Designing an antibody Fv against SsaE

The target is SsaE, a type III secretion system chaperone from Salmonella enterica I.

Target sequence: MLLHSREEAKGIILQLRAARKQLEENNGKLQDPQQYQQNTLLLEAIEQAENIINIIYYRYHNSALVVSEQE

Starting Fv, numbered sequentially along each chain: VH: EVQLLESGGGLVQPGGSLRLSCAASGFTFSNALMSWVRQAPGKGLEWVSAIYGLDGATYYADSVKGRFTISRDNSKNTLYLQMNSLRAEDTAVYYCAKDINQLPIFAFWGQGTLVTVSS VL: DIQMTQSPSSLSASVGDRVTITCRASQSIDDALNWYQQKPGKAPKLLIYAASSLQSGVPSRFSGSGSGTDFTLTISSLQPEDFATYYCQQFYTRTPTFGQGTKVEIK

The two are predicted to dock like this:
């Protein structure tokens, strides 16, 4: 279902990028090593989710899912 | 900090073989899309090959298909390009490049290693 | 393969000039287009990805536009350090291709 709609797939990528941005801002403010470690793990998970969507989209559509950062 | 360091370039005769290495650090190597991009002297950039970290798929430019093999050793954080049946037109600087998000968007590059194929 | 054709192949401009470089794809590639800068003896540097997204650390005088088959890289006010060769590159398929390059010379 995600793979049939380019606009839905783009929407999910944008949500993942927004979450990444928020966590990166939070990490810049953290002084607790445990919370920093937890946020770093979340950032890795978000990156992997975006990676998986990009690969699956390539395989399903034979074309790149292109999401601009200008939003 | 992402760092990429190519090695293994040199002078080789036509029909010969050479293996290039790219030592990588500063990122999770096993997940990355890694590519080789070459540039003949005085010429433009030519993508050569890629290996995708997540699905392991490999891709080759038509100009090298059947002669070159991309591989990697995740335990050594090292990308390889095995080049067989070398031709004069393979003479180039070979760059190792790293992606963004499993897309061929080459945000990080090594310094390059020169391969010269000449009699 | 998707062929990428750049124009012009070279140009000369003065510091402060607005410079545009175009790239045409042999078929529609959506927004799957990157721009790179390369100075002599150095590896390429990513400037713009996905047609219009500015790479981190790249000065805001660089911008990209276009979609489909026709793309433009713009330098709004040319600086001395922008002397370089510029390449476009499609990533629409998993087998990317580069344009032939555009050399920008500073007068």
């Amino acid at each position: 279902m995600l793979l049939h709609s380019r606009e839905e797939a783009k929407g999910i990528i944008l949500q993942l990028r927004a979450a990444r941005k928020q966590l990166e801002e939070n990490n810049g403010k953290l002084q607790d090593p445990q919370q920093y470690q937890q946020n770093t793990l979340l950032l890795e998970a978000i990156e992997q989710a975006e990676n998986i969507i990009n690969i699956i989209y390539y395989r399903y559509h034979n074309s790149a899912l292109v999401v601009s950062e200008q939003e | 900090e992402v760092q990429l360091l190519e090695s293994g370039g040199g002078l080789v005769q036509p029909g010969g073989s050479l293996r290039l290495s790219c030592a990588a650090s500063g990122f999770t190597f096993s997940n990355a899309l890694m590519s080789w991009v070459r540039q003949a002297p005085g010429k433009g950039l030519e993508w050569v090959s890629a290996i995708y970290g997540l699905d392991g798929a490999t891709y080759y430019a038509d100009s090298v298909k059947g002669r070159f093999t991309i591989s990697r050793d995740n335990s050594k954080n090292t990308l390889y390009l095995q080049m067989n049946s070398l031709r004069a037109e393979d003479t180039a600087v070979y760059y190792c490049a790293k992606d963004i998000n499993q897309l061929p968007i080459f945000a990080f590059w090594g310094q390059g290693t020169l391969v010269t194929v000449s009699s | 393969d998707i062929q990428m054709t750049q124009s012009p192949s070279s140009l000369s401009a003065s510091v402060g000039d607005r410079v545009t470089i175009t790239c045409r794809a042999s078929q529609s590639i959506d927004d799957a287009l990157n721009w790179y800068q390369q100075k002599p003896g150095k590896a390429p540097k990513l400037l713009i990805y996905a047609a219009s997204s500015l790479q981190s650390g790249v000065p805001s005088r660089f911008s990209g536009s276009g979609s489909g088959t026709d793309f433009t890289l713009t330098i709004s006010s040319l600086q001395p350090e922008d002397f370089a060769t510029y390449y476009c590159q499609q990533f629409y398929t998993r087998t990317p291709t580069f344009g032939q390059g555009t050399k920008v010379e500073i007068k």

All structures and effects described here are computed predictions about the interface, not measurements.

What does light-chain D31E + S53D do to the starting design?

Prediction: Predicted affinity rises, and this mutant becomes the incumbent, the design that later changes build on. The longer E31 still touches target V66 and reaches target R6 for a salt bridge. D53 keeps serine's hydrogen bond to the backbone of target E69, despite their like charges. Heavy-chain N101 loses its bond to target N51. The salt bridge may outweigh these costs, but neither change is tested alone.

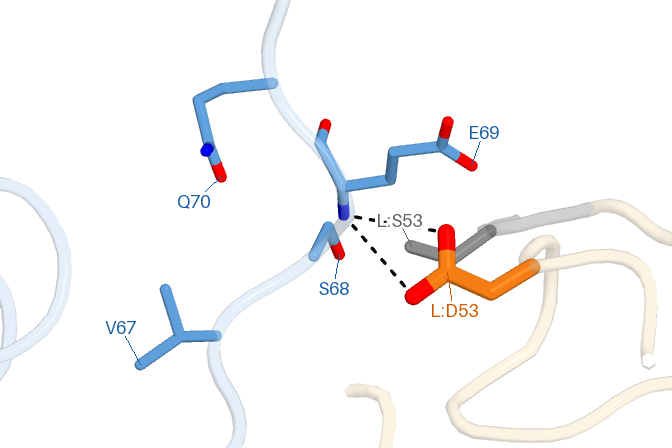
Light-chain S53D near target S68 and E69, with the old side chain gray, the new one orange and target residues blue. These views use one predicted model apiece and draw its polar contacts as dashes; the description keeps to bonds found in a majority of the models.

How does light-chain Y92L fare?

Prediction: By the model, it is less likely to bind, so Y92 stays. Leucine preserves the contact with target S63 and the backbone bond to target A64, yet heavy-chain Y52, L103 and P104 all lose their packing against target Y58. The harm seems indirect.

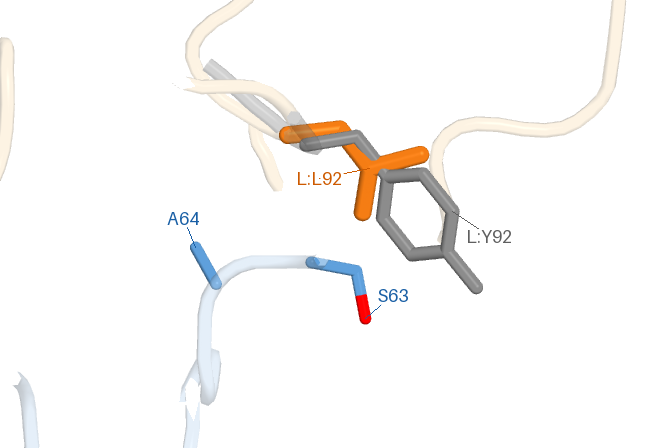
Light-chain Y92L beside target S63 and A64.

What follows from heavy-chain N101K?

Prediction: Predicted affinity rises, and K101 is carried forward. Lysine retains the backbone hydrogen bond to target N54 and adds salt bridges to target E50 and E69. These apparently outweigh repulsion from target R17 and R20 nearby.

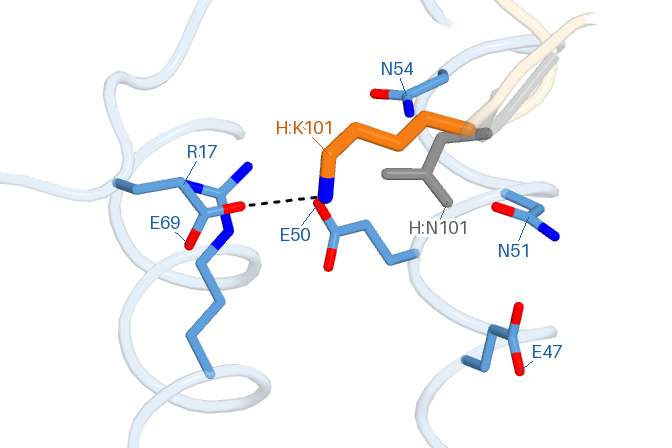
Heavy-chain N101K among target R17, E50, N54 and E69.

What happens with heavy-chain Y52F + light-chain D53S + light-chain R94L?

Prediction: Predicted affinity falls, and the incumbent stands. F52 rests on target I55 as tyrosine does. S53, however, gives up hydrogen bonds to target S68 and E69, and L94 stays against target Y58 but cannot replace arginine's bond to its backbone. The lost polar contacts are a plausible cause, though no change is isolated.

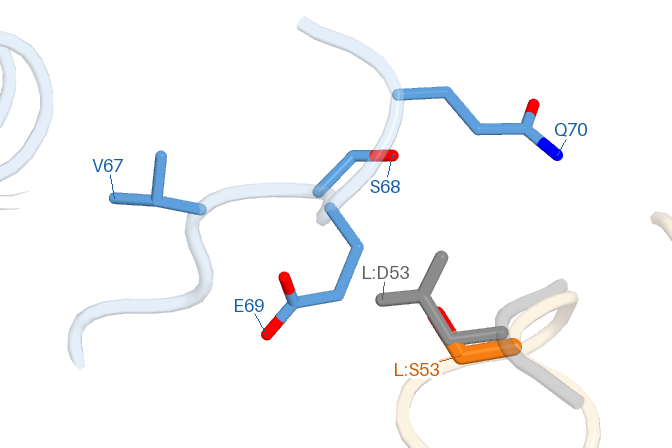
Light-chain D53S near target S68 and E69.

How does heavy-chain L54R compare with the incumbent?

Prediction: Predicted affinity is about level, so L54 stays. Arginine keeps the contact with target I55 and extends to target I52, but finds no partner for its charge on these hydrophobic residues.

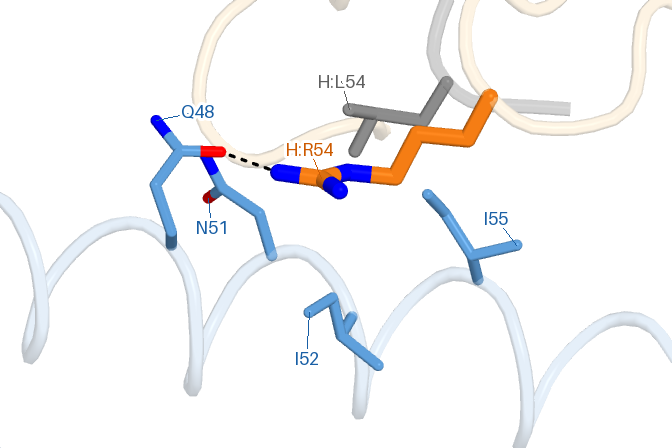
Heavy-chain L54R beside target I52 and I55.

What is the effect of light-chain A32N?

Prediction: Predicted affinity falls sharply, and the change is dropped. Alanine only grazes target A64 and V66, whereas asparagine bonds to the A64 backbone. Around it, light-chain F91 loses its backbone bond to target Y58, heavy-chain L103 shifts its packing from Y58 to V66, and light-chain A50 replaces E31 against V66. The larger residue probably disturbs its neighbors' fit.

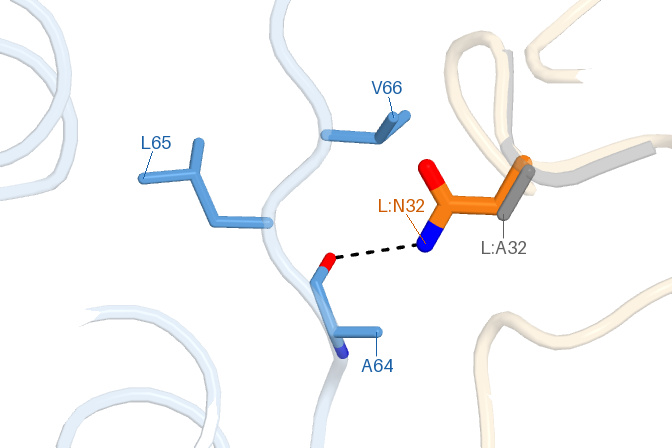
Light-chain A32N near target A64, L65 and V66.

What does heavy-chain P104N do?

Prediction: This mutant is more likely to bind, by the model, and becomes the incumbent. Proline's packing against target Y58 gives way to a hydrogen bond. Light-chain T93 gains a backbone bond to Y58 and light-chain R94 bonds to target N62, although heavy-chain L103 stops packing against Y58. The richer polar network may explain the gain.

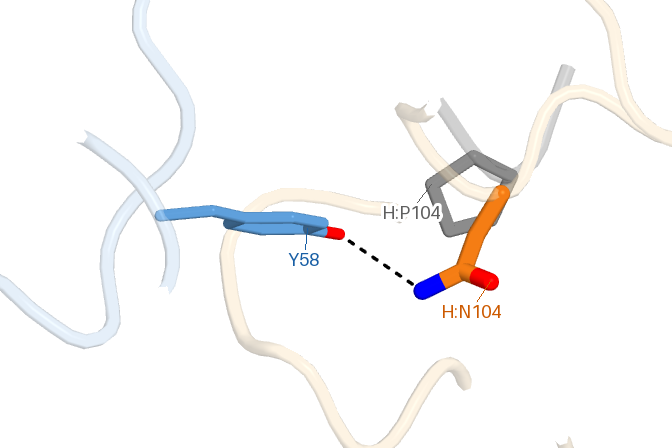
Heavy-chain P104N beside target Y58.

How does light-chain A32V fare?

Prediction: Predicted affinity falls, so A32 remains. Valine turns a glancing contact with target V66 into firm packing, but light-chain F91 loses touch with target A64. With a polar and a nonpolar replacement both faring worse, space here appears limited.

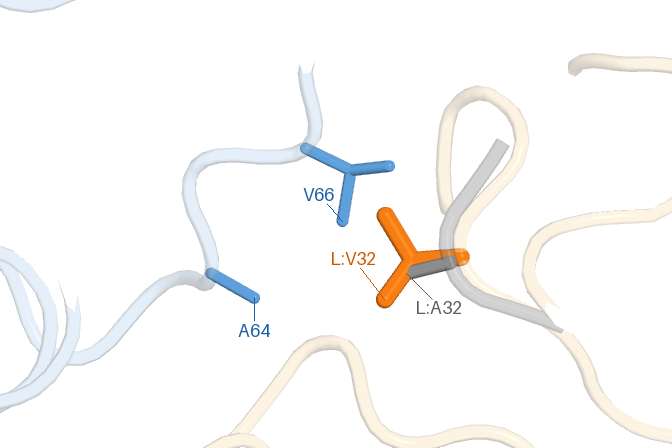
Light-chain A32V near target A64 and V66.

What comes of heavy-chain L54Y + light-chain Y49G?

Prediction: The model finds it about as likely to bind, and neither change is kept. Y54 takes over leucine's contact with target I55, while glycine removes a framework contact with target E69. Either both changes matter little or they cancel.

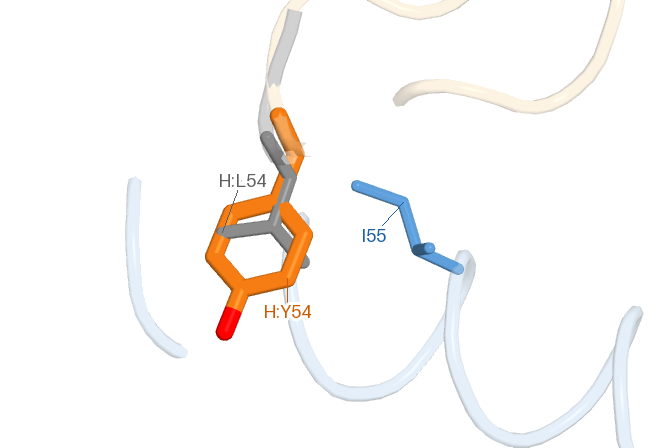
Heavy-chain L54Y beside target I55.

What happens with heavy-chain Y52L + Y59H + L103F?

Prediction: Binding is less likely, by the model, and the incumbent stays. Position 52 loses target I55, and position 59 its faint contact with target R59. F103 packs against target N54, Y58 and A64 but lacks leucine's backbone bond to Y58. The bonds from heavy-chain N104 to Y58 and light-chain R94 to target N62 also vanish. Extra packing seemingly cannot repay these combined losses.

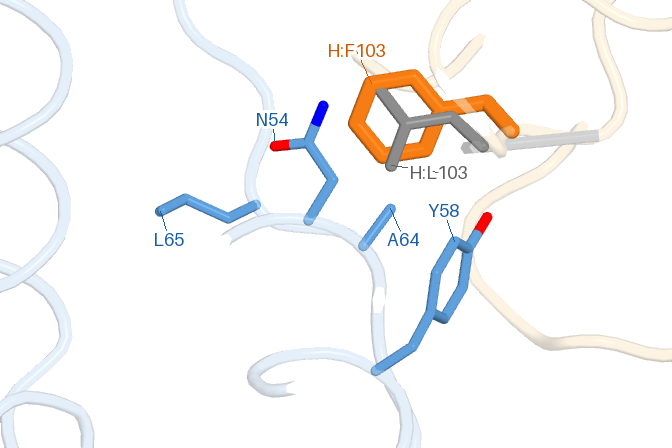
Heavy-chain L103F among target N54, Y58 and A64.

How does heavy-chain L54I + heavy-chain L103F + light-chain R94N compare?

Prediction: Predicted affinity falls, and all three are dropped. I54 only brushes target I55, and F103 again trades the backbone bond to target Y58 for wider packing. N94 still touches Y58 and bonds to target N62, now through backbone, but leaves target R59. L103F is a suspect because it appears in two losing mutants, though never alone.

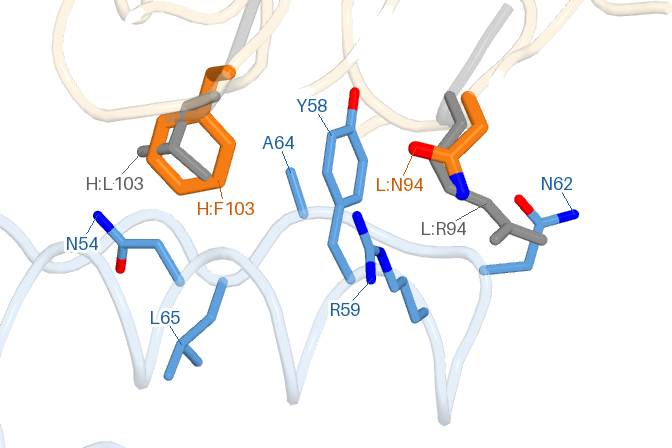
Heavy-chain L103F and light-chain R94N near target N54, Y58, R59 and N62.

What is the effect of heavy-chain N104F + light-chain F91N + light-chain R94Q?

Prediction: Predicted affinity rises, making this mutant the incumbent. F104 replaces a hydrogen bond to target Y58 with packing, and heavy-chain L103 regains its own packing there, while light-chain T93 loses its bond. N91 keeps the backbone bond to Y58 but releases target A64 and V66. Q94 stays against Y58, shedding both the bond to target N62 and a positive charge beside target R59. Aromatic packing and reduced repulsion could each contribute.

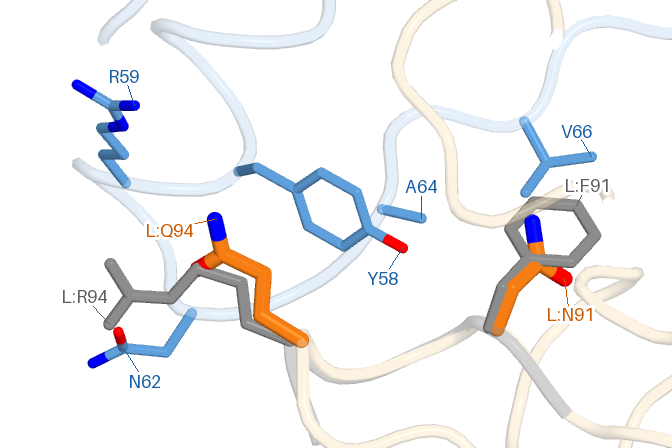
Light-chain R94Q and F91N near target Y58, R59, N62, A64 and V66.

What does heavy-chain Q102A do?

Prediction: Predicted affinity hardly moves, and Q102 is retained. Alanine still touches target N51 and I55, while heavy-chain N31 and L54 pick up target Q48 and I52, respectively. The glutamine amide appears dispensable.

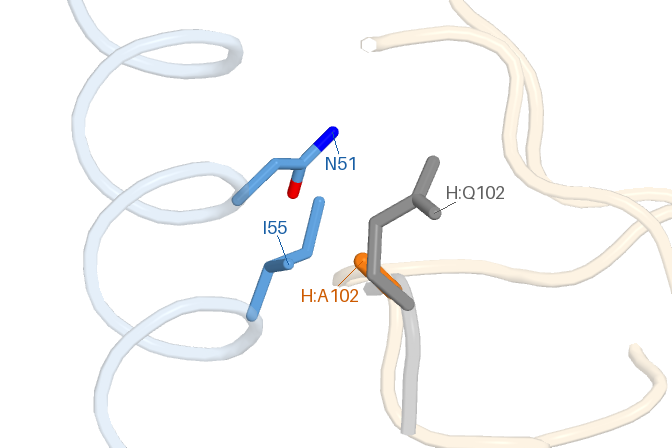
Heavy-chain Q102A beside target N51 and I55.

What follows from heavy-chain L54W + heavy-chain F104Y + light-chain Y92W?

Prediction: It is about equally likely to bind, by the model, so the incumbent stands. Each larger aromatic repeats its predecessor's contacts: W54 with target I55, Y104 with target Y58, and W92 with target S63 and A64. Heavy-chain Y59 gains a bond to target R59, perhaps offset as light-chain E31 leaves target V66 and nears the like-charged target E71.

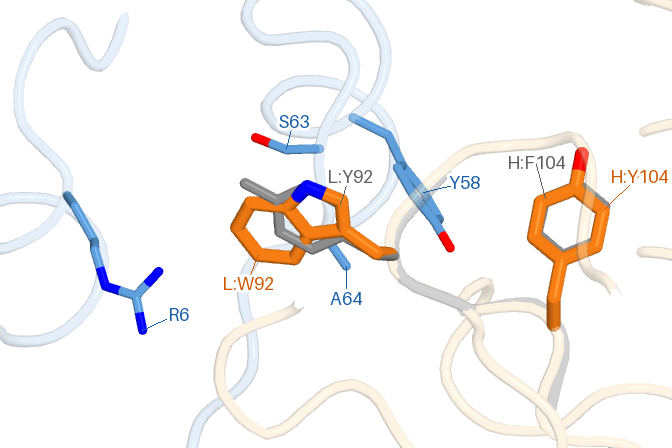
Light-chain Y92W and heavy-chain F104Y near target Y58, S63 and A64.

How does light-chain N91R fare?

Prediction: Predicted affinity falls, so N91 stays. Both residues make the same backbone bond to target Y58, and the contacts do not explain the result.

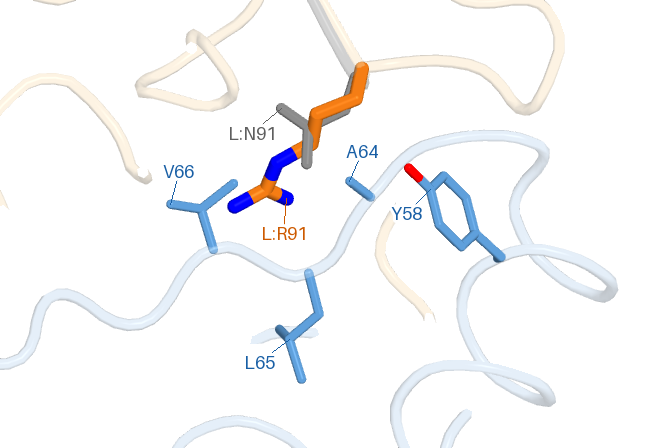
Light-chain N91R near target Y58, A64 and V66.

What comes of heavy-chain F104M + light-chain T93A?

Prediction: Predicted affinity holds roughly steady, and neither change is adopted. Methionine lies against target Y58 as phenylalanine does, hinting that a ring is not essential. A93 forms a backbone bond to Y58, which threonine only grazes, while light-chain E31 loses target V66.

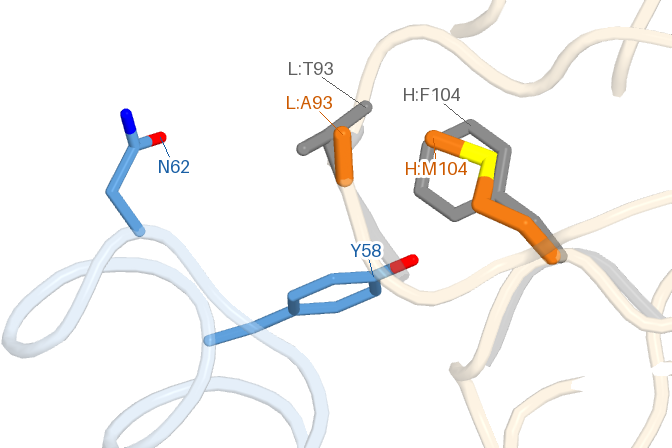
Light-chain T93A and heavy-chain F104M near target Y58 and N62.

The best design overall carries heavy-chain N101K + P104F and light-chain D31E + S53D + F91N + R94Q. By the model, it is far more likely to bind than the start, and its interface is predicted with confidence.

Final Fv: VH: EVQLLESGGGLVQPGGSLRLSCAASGFTFSNALMSWVRQAPGKGLEWVSAIYGLDGATYYADSVKGRFTISRDNSKNTLYLQMNSLRAEDTAVYYCAKDIKQLFIFAFWGQGTLVTVSS VL: DIQMTQSPSSLSASVGDRVTITCRASQSIDEALNWYQQKPGKAPKLLIYAASDLQSGVPSRFSGSGSGTDFTLTISSLQPEDFATYYCQQNYTQTPTFGQGTKVEIK

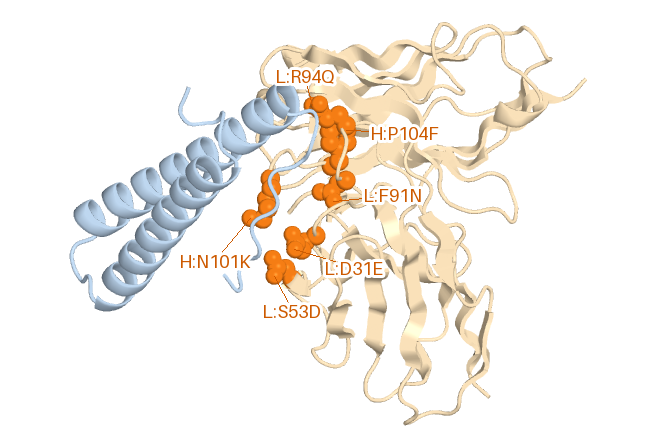
The final complex, with the target pale blue, the binder pale orange and side chains that differ from the start as orange spheres.

The predictions favor a binder that surrounds target Y58, with hydrophobic packing from heavy-chain L103 and F104, a backbone bond from light-chain N91 and contact from neutral light-chain Q94. They favor lysine at heavy-chain 101, pairing with target E69. Along the target's S63 to E69 loop, they favor an aromatic at light-chain 92 and, as a pair, light-chain E31 and hydrogen-bonding D53. Heavy-chain Y52, L54 and Q102 cover target I55, with latitude at 54 and 102, while heavy-chain D55 pairs with target R59.

The predictions disfavor enlarging light-chain A32, leucine at light-chain 92, arginine at light-chain 91 and, less certainly, phenylalanine at heavy-chain 103. A new local contact seems a poor trade when it loosens the overall fit around target Y58.